# Shaping a nanobody against Chlorovirus protein disulfide isomerase

The target is protein disulfide isomerase from Chlorovirus: MSGHDNFKTFLPFKRDLKTPCVLFAKWDNCGHCHHMAPHMKTVQSQLRGSMPVYAVDAEKQSKVCEQLKVKGFPTIMVLRKDRIVKKYNGPQDPQKILAFVKSAAA

The starting nanobody, numbered sequentially along its chain, is: EVQLVESGGGLVQAGGSLRLSCAASGFSVSNNFIYWYRQAPGKEREWVAAITPRGRTNYADSVKGRFTISRDNSKNTVYLQMNSLKPEDTAVYYCNVALYTGNRMTDEYWGQGTQVTVSS

Computed backbone of the complex, before any changes:
């Protein structure tokens, strides 16, 4: 992984928000989030051109996390076109995350 | 073993104040997002307040300006200062944490709760 975070920040009210999208809720000193991050880079790469992956900064965007009903971190979610949120509750495995994302977005 | 123990509830007149405590063990309050919830009889549990690892706070609209969440890291304890209490604040108050357990994304832990009763 390069030295830069490639995930755009989730902006729920932005006019050009693309849905469905994957949300990666995390914070900067979260050890499990650091372990998840390379898996989410893999997921992002596999979804290029089909579905964006956004970050939700749990510290700076705590109100957004409350609205998404996210309490623990990391949390991986799909925000569907119909605005329903589906949360991943499986292991930190990029192929299982990808399968979840494709199913949840349909 | 993860445990959360709430205390400080009681009976208070409208307009009064109470301070709730949540003593935590098995994890560090300074490294986690800690939440207060409440549940009135016959109603669903509702979120009240949160404190982040960096100490940022957020509140439900119904309590904003009246309630303050804080923590003392040396005692591994989170507090809820409740001022200007109203009868609609009557509920069992719970503290809550969601921890990553390795076999799932997160698991939620709850205390047993402490009763707050606000008389009119």
């Amino acid at each position: 992984m390069s030295g830069h975070d490639n995930f755009k920040t989730f902006l729920p009210f932005k006019r050009d928000l693309k849905t469905p999208c994957v949300l990666f809720a995390k914070w900067d000193n979260c050890g499990h989030c650091h372990h998840m991050a390379p898996h989410m880079k893999t997921v992002q790469s596999q979804l290029r051109g089909s579905m964006p992956v956004y970050a939700v900064d749990a510290e700076k965007q705590s109100k957004v996390c409350e609205q998404l009903k996210v309490k623990g971190f990391p949390t991986i979610m799909v925000l569907r076109k119909d605005r329903i949120v589906k949360k991943y509750n499986g292991p930190q495995d990029p192929q299982k995350i990808l399968a979840f994302v494709k199913s949840a977005a349909a | 073993e993860v445990q959360l123990v709430e205390s400080g509830g009681g009976l208070v007149q409208a307009g009064g104040s109470l301070r709730l405590s949540c003593a935590a063990s098995g994890f560090s309050v300074s490294n986690n997002f800690i939440y207060w919830y409440r549940q009135a009889p016959g109603k669903e549990r509702e979120w009240v307040a949160a404190i982040t690892p960096r100490g940022r706070t957020n509140y439900a609209d119904s309590v904003k300006g009246r309630f303050t969440i804080s923590r003392d890291n040396s005692k591994n304890t989170v507090y809820l200062q409740m001022n200007s209490l109203k009868p609609e604040d009557t509920a069992v108050y719970y503290c809550n944490v969601a921890l990553y357990t390795g076999n799932r994304m997160t698991d939620e832990y709850w205390g047993q709760g402490t009763q707050v009763t606000v008389s009119s």

All structures and outcomes described here are computed predictions, and none has been measured.

## The surface around target Glu66 and Lys71

The first variant changes binder Ala50 to Val in CDR2 and Glu108 to Arg in CDR3. Ala50 has no lasting contact with the target, while Glu108 forms a salt bridge with target Lys71.

The pair is predicted to be beneficial and becomes the parent, the design on which further mutations are made. The binder shifts: Val50 grazes target Ser62, and Arg108 pairs with target Glu66 and hydrogen-bonds to the target backbone at Val70 and Lys71. Opposite charges lie close together on this surface, so either an acid or a base can find a partner. Which mutation brings the gain is unresolved.

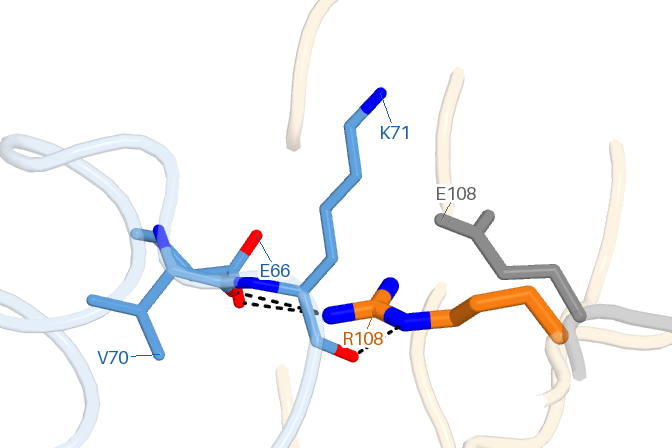
Glu108 to Arg, with the old binder laid onto the new pose: old side chain gray, new one orange, and target Glu66, Val70 and Lys71 blue. Throughout, dashed lines are the polar contacts of just the one model drawn; some don't hold up in repeat predictions, and the text doesn't count them.

Next come binder Tyr35 to Glu, Pro53 to Ser and Asn58 to Ser. Tyr35 rests on target Glu66 and Pro53 on target Trp27, while Asn58 hydrogen-bonds to target Ser62 and touches Lys63 beside it.

This variant is expected to hurt badly, and no reliable binding arrangement emerges. Placing an acid near target Glu66 could cause repulsion, though both serines also replace residues that made contacts.

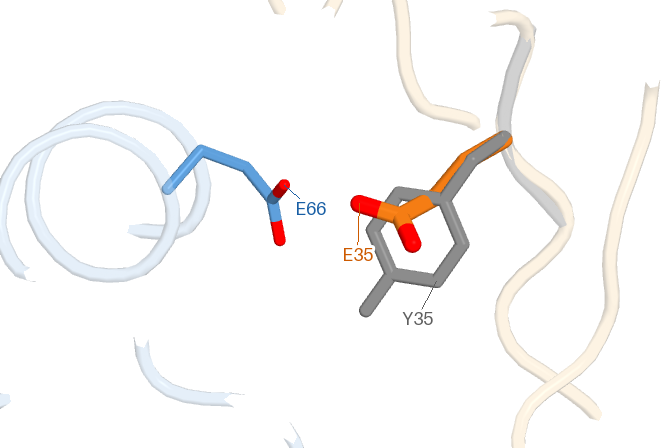
Tyr35 to Glu, overlaid on the parent's pose beside target Glu66.

## CDR1 and CDR2 around target Trp27 and Glu59

Binder Phe33 to Leu is paired with Arg56 to Ser. Phe33 sits against target Trp27, Ala58 and Phe73, and Arg56 lies along target Glu59 and Lys60.

The combination is predicted to be deleterious. Leu33 still reaches both aromatic residues but loses target Ala58, Ser56 makes no stable contact, and binder Arg54 loses its backbone hydrogen bond to target Glu59. The smaller side chains probably cover this patch less completely.

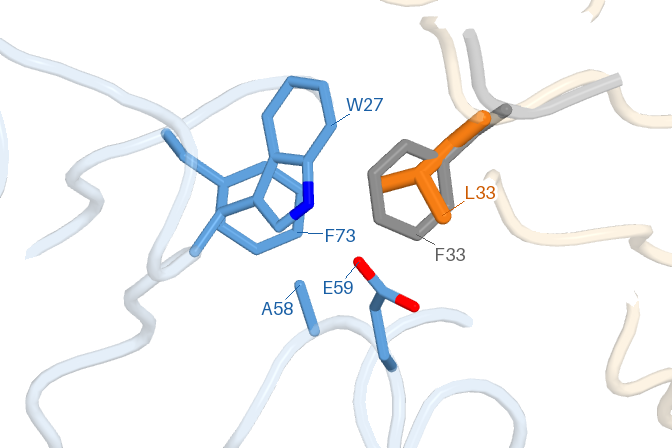
Phe33 to Leu, with target Trp27, Ala58, Glu59 and Phe73.

Another variant combines binder Arg56 to Tyr, Asn58 to Asp and Thr106 to Leu. Arg56 contacts target Glu59 and Lys60, Asn58 contacts target Ser62 and Lys63, and Thr106 has no consistent partner.

Together they are predicted to be helpful, and all three enter the parent. Tyr56 covers the same residues as the arginine, and Asp58 stays against target Lys63. Leu106 meets target Gly72 and Phe73 and forms a backbone-to-backbone hydrogen bond with target Lys71. Binder Arg54 also gains a salt bridge to target Asp28. Extra nonpolar contact and less positive charge near the target's lysines may both contribute, but their effects cannot be separated.

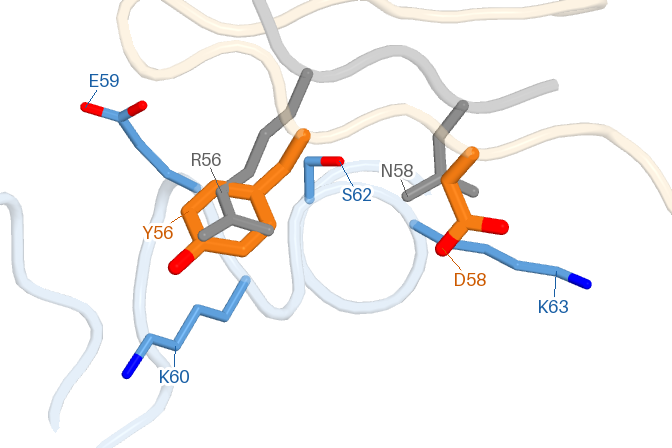
Arg56 to Tyr and Asn58 to Asp, with target Glu59, Lys60, Ser62 and Lys63.

Binder Pro53 to His and Arg54 to Asn alter neighboring CDR2 residues. Both originals touch target Glu59, and Arg54 adds a backbone hydrogen bond to it, along with the salt bridge to target Asp28.

The change is predicted to be very harmful, leaving the binder without a dependable placement. Asparagine cannot supply the positive charge, and removing proline may loosen the loop.

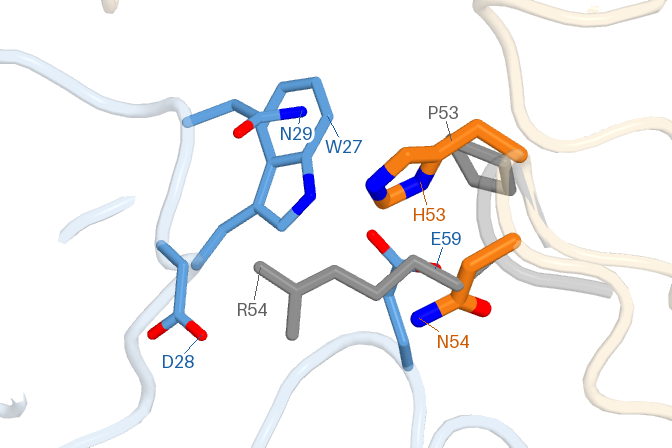
Pro53 to His and Arg54 to Asn, overlaid on the parent's pose near target Trp27, Asp28, Asn29 and Glu59.

Binder Arg54 to Gly, made alone, removes the side chain that reaches target Asp28 and Glu59.

It is predicted to be strongly deleterious, and no convincing complex forms in the model. This single mutation shows that position 54 matters in its own right. Loss of the charge pair is a likely cause, although glycine also gives up packing and makes the backbone more flexible.

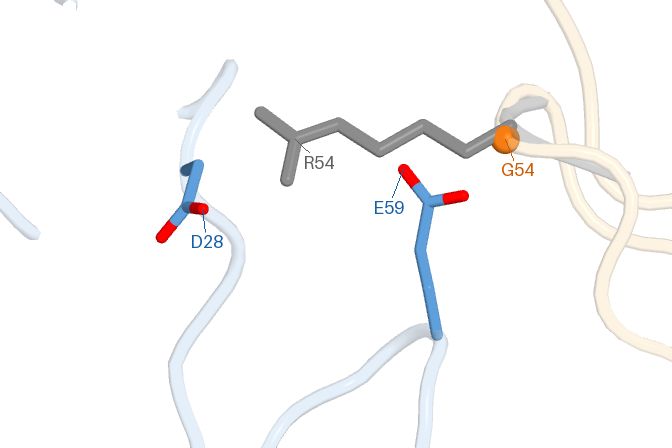
Arg54 to Gly, overlaid on the parent's pose near target Asp28 and Glu59.

## Binder position 108 and its charged neighbors

Binder Arg108 to Glu restores the starting residue at a position that currently forms a salt bridge with target Glu66.

The reversal is expected to help and is carried forward. The binder shifts again, and Glu108 pairs with target Lys71. Binder Tyr35 now rests on that lysine, binder Tyr37 hydrogen-bonds to it, and binder Phe33 gains contact with target Phe73. Surrounding the lysine seems to outweigh the losses, which include a hydrogen bond from Tyr35 to target Glu66. The first variant's gain may therefore have come from Val50, or the intervening mutations may have changed which charge fits best.

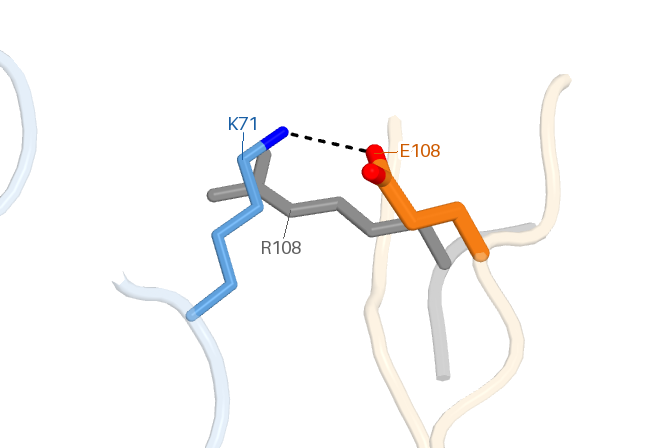
Arg108 to Glu beside target Lys71, with the old binder laid onto the new pose.

## The aromatic contacts of CDR1 and CDR3

Binder Phe33 to Leu now comes with Thr52 to His and Gly55 to Lys. Phe33 contacts target Trp27, Ala58, Glu59 and Phe73. Thr52 hydrogen-bonds to that same glutamate, which Gly55 only brushes.

These mutations are expected to hurt severely, and the binding geometry becomes uncertain. Histidine may be too bulky to replace threonine's short hydrogen-bonding side chain, while leucine offers less surface than a ring.

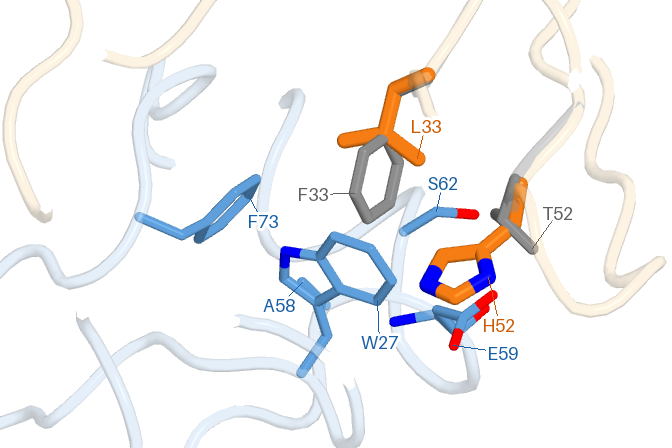
Thr52 to His and Phe33 to Leu, overlaid on the parent's pose with target Trp27, Ala58, Glu59, Ser62 and Phe73.

The following variant carries binder Phe33 to Lys, Tyr56 to Phe and Tyr59 to Trp. Phe33 occupies the patch at target Trp27 and Phe73, Tyr56 covers target Glu59 and Lys60, and Tyr59 makes a backbone hydrogen bond to target Lys63.

The set is predicted to be highly deleterious, with no trustworthy structure to inspect. A charged lysine against largely nonpolar surface is a plausible cause, though it is not tested alone.

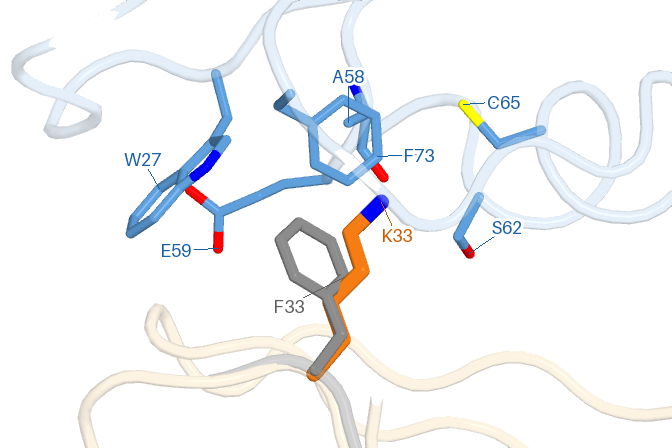
Phe33 to Lys, overlaid on the parent's pose with target Trp27, Ala58, Glu59, Ser62, Cys65 and Phe73.

In CDR3, binder Tyr100 to Pro replaces a residue that lies on target Gly72 and hydrogen-bonds to the backbone of target Phe73.

This mutation is predicted to be harmful. Pro100 makes no persistent contact, and new interactions between binder Arg104 and target Gly90 and Pro91 do not compensate. Proline probably lacks the reach and hydrogen-bonding ability to engage this stretch of backbone.

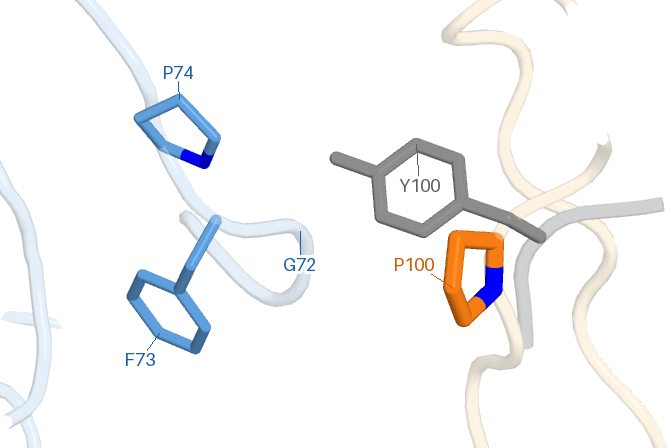
Tyr100 to Pro, with target Gly72, Phe73 and Pro74.

Binder Arg104 to Glu is combined with Glu108 to Tyr. Arg104 has no regular partner in the parent, whereas Glu108 holds the salt bridge to target Lys71.

The pair is expected to hurt greatly. Glu104 only skims target Gly90, Pro91 and Gln92, and Tyr108 touches the lysine without balancing its charge. Some contacts appear elsewhere, but binder Tyr37 and Tyr100 lose their hydrogen bonds to target Lys71 and Phe73, respectively. Disruption around the lysine is a likely explanation, although the charge reversal at 104 may contribute.

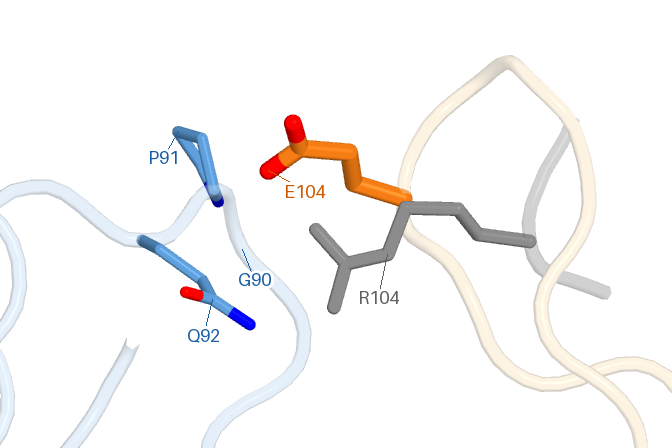
Arg104 to Glu, with target Gly90, Pro91 and Gln92.

Binder Phe33 to Ser changes only the residue facing target Trp27, Ala58, Glu59 and Phe73.

Serine is predicted to be severely harmful, and the binder finds no well-defined position. A small polar group presumably leaves the target's rings uncovered. This agrees with the leucine and lysine variants and points to a preference for a large aromatic side chain.

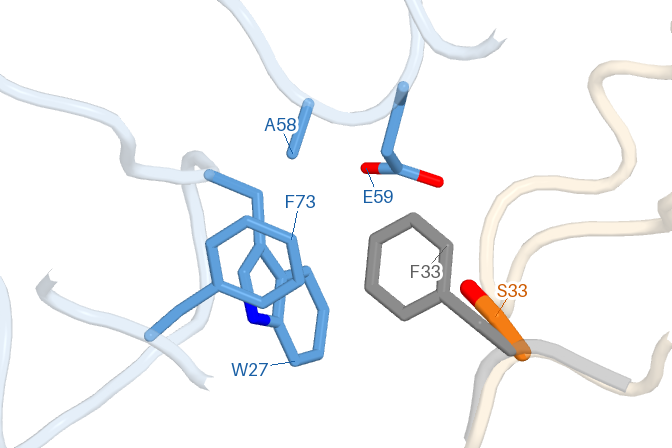
Phe33 to Ser, overlaid on the parent's pose with target Trp27, Ala58, Glu59 and Phe73.

## The target loop from Lys71 to Pro74

Binder Tyr59 to Val, Tyr100 to Met and Glu108 to Asp are made together. Tyr59 bonds through its backbone to target Lys63, Tyr100 engages target Gly72 and Phe73, and Glu108 pairs with target Lys71.

This variant is predicted to be strongly deleterious. Val59 keeps the backbone bond and Asp108 keeps the salt bridge, but Met100 has no stable hold on the target. Position 100 is thus the clearest suspect, though the contacts alone do not explain so large a drop.

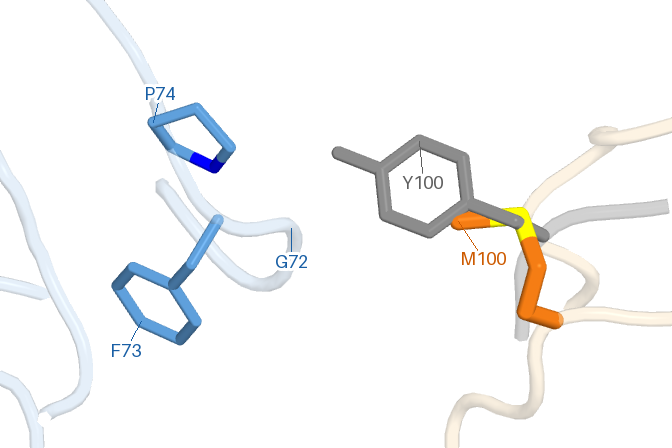
Tyr100 to Met, with target Gly72, Phe73 and Pro74.

Binder Tyr100 to Arg and Glu108 to Tyr replace the ring on target Gly72 and Phe73 and the acid on target Lys71.

The two are expected to hurt substantially, and no clear binding mode results. Adding a positive charge while removing a negative one may suit this lysine-bearing loop poorly.

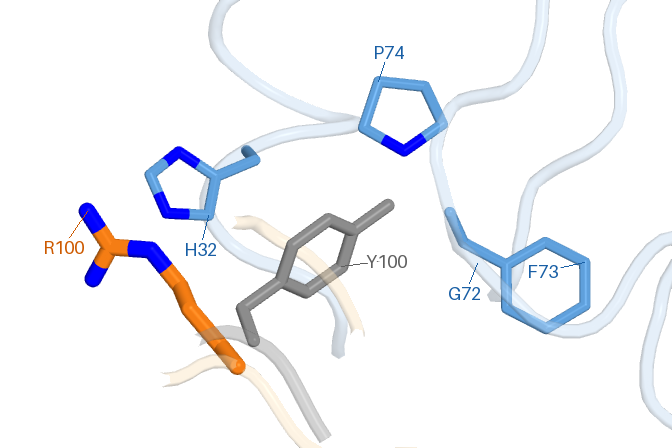
Tyr100 to Arg, overlaid on the parent's pose with target His32, Gly72, Phe73 and Pro74.

## The helix at target Ser62 and the flanking loops

Binder Tyr35 to Ile accompanies Val50 to Lys. Tyr35 leans on target Lys71, and Val50 lightly touches target Ser62.

The result is predicted to be very harmful, with the complex too uncertain to assign contacts. Isoleucine loses the flat ring beside the target lysine, and a long charged residue may not fit at position 50.

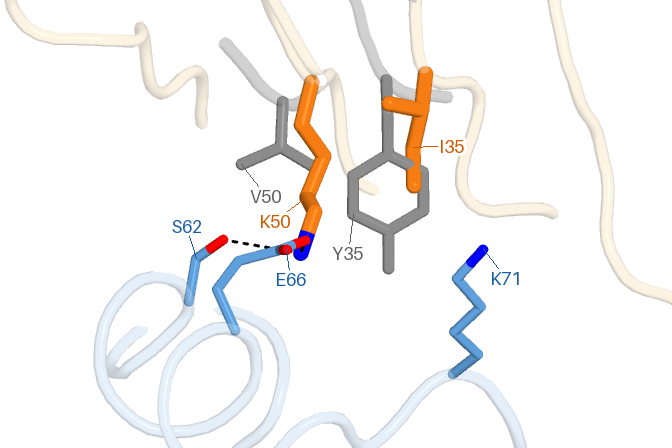
Val50 to Lys and Tyr35 to Ile, with target Ser62, Glu66 and Lys71.

Binder Val50 to Asn comes with Arg54 to Lys. Val50 grazes target Ser62, while Arg54 engages target Asp28 and Glu59.

The pair is predicted to be roughly neutral, so the parent stays. Asn50 hydrogen-bonds to target Ser62, and binder Asp58 gains bonds to target Ser62 and Lys63. Lys54 preserves both the salt bridge and the backbone bond, suggesting that either positive residue can serve. The added hydrogen bonds bring no clear gain, perhaps because polar groups must give up water to form them.

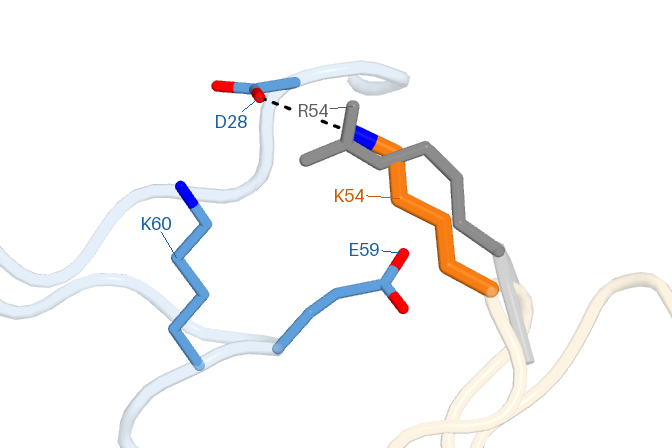
Arg54 to Lys, with target Asp28, Glu59 and Lys60.

Binder Tyr59 to Arg, Tyr100 to Phe and Leu106 to Ile involve both CDR2 and CDR3. Tyr59 bonds to target Lys63, Tyr100 bonds to the backbone of target Phe73, and Leu106 covers target Lys71 and Gly72.

The combination is expected to hurt. Arg59 only brushes target Lys63, and Ile106 retains just target Gly72. Phe100 touches target His32 and Phe73 but has no hydroxyl for the hydrogen bond. Any of these losses could contribute.

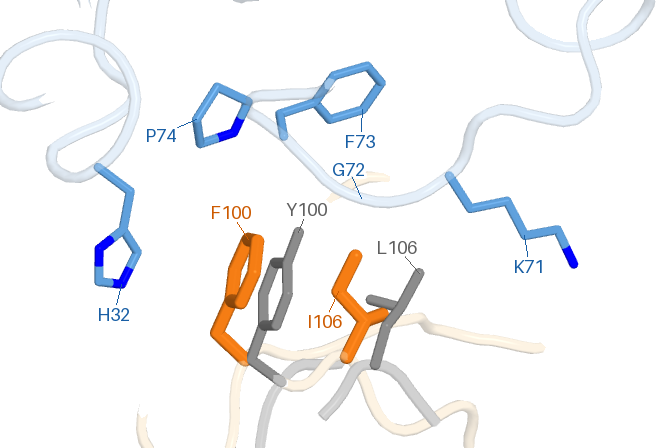
Tyr100 to Phe and Leu106 to Ile, with target His32, Lys71, Gly72, Phe73 and Pro74.

## The interface as a whole

The best design carries binder Ala50 to Val, Arg56 to Tyr, Asn58 to Asp and Thr106 to Leu, with Glu108 restored. Relative to the start, this set is predicted to be highly beneficial, and its interface is modelled with confidence.

Its sequence is: EVQLVESGGGLVQAGGSLRLSCAASGFSVSNNFIYWYRQAPGKEREWVAVITPRGYTDYADSVKGRFTISRDNSKNTVYLQMNSLKPEDTAVYYCNVALYTGNRMLDEYWGQGTQVTVSS

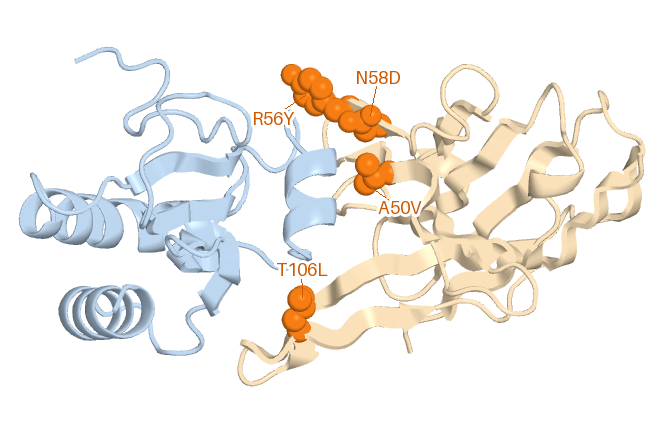
The whole final complex, with the target pale blue, the binder pale orange and the side chains that differ from the start as orange spheres.

The predictions favor a binder built on four positions, each supported by a single mutation. Position 33 wants an aromatic ring against target Trp27 and Phe73, and position 54 a long positive side chain for target Asp28. Position 100 does best with tyrosine reaching the backbone of target Phe73, and position 108 with glutamate on target Lys71, where binder Tyr35 and Tyr37 also gather.

Around these, the predictions favor binder Val50, Tyr56, Asp58 and Leu106, although their individual contributions are unknown. They argue against shrinking the rings at 33 and 100, removing the positive charge at 54, or leaving target Lys71 without an acidic partner. With less certainty, they also disfavor placing charges at binder positions 33, 35 and 50.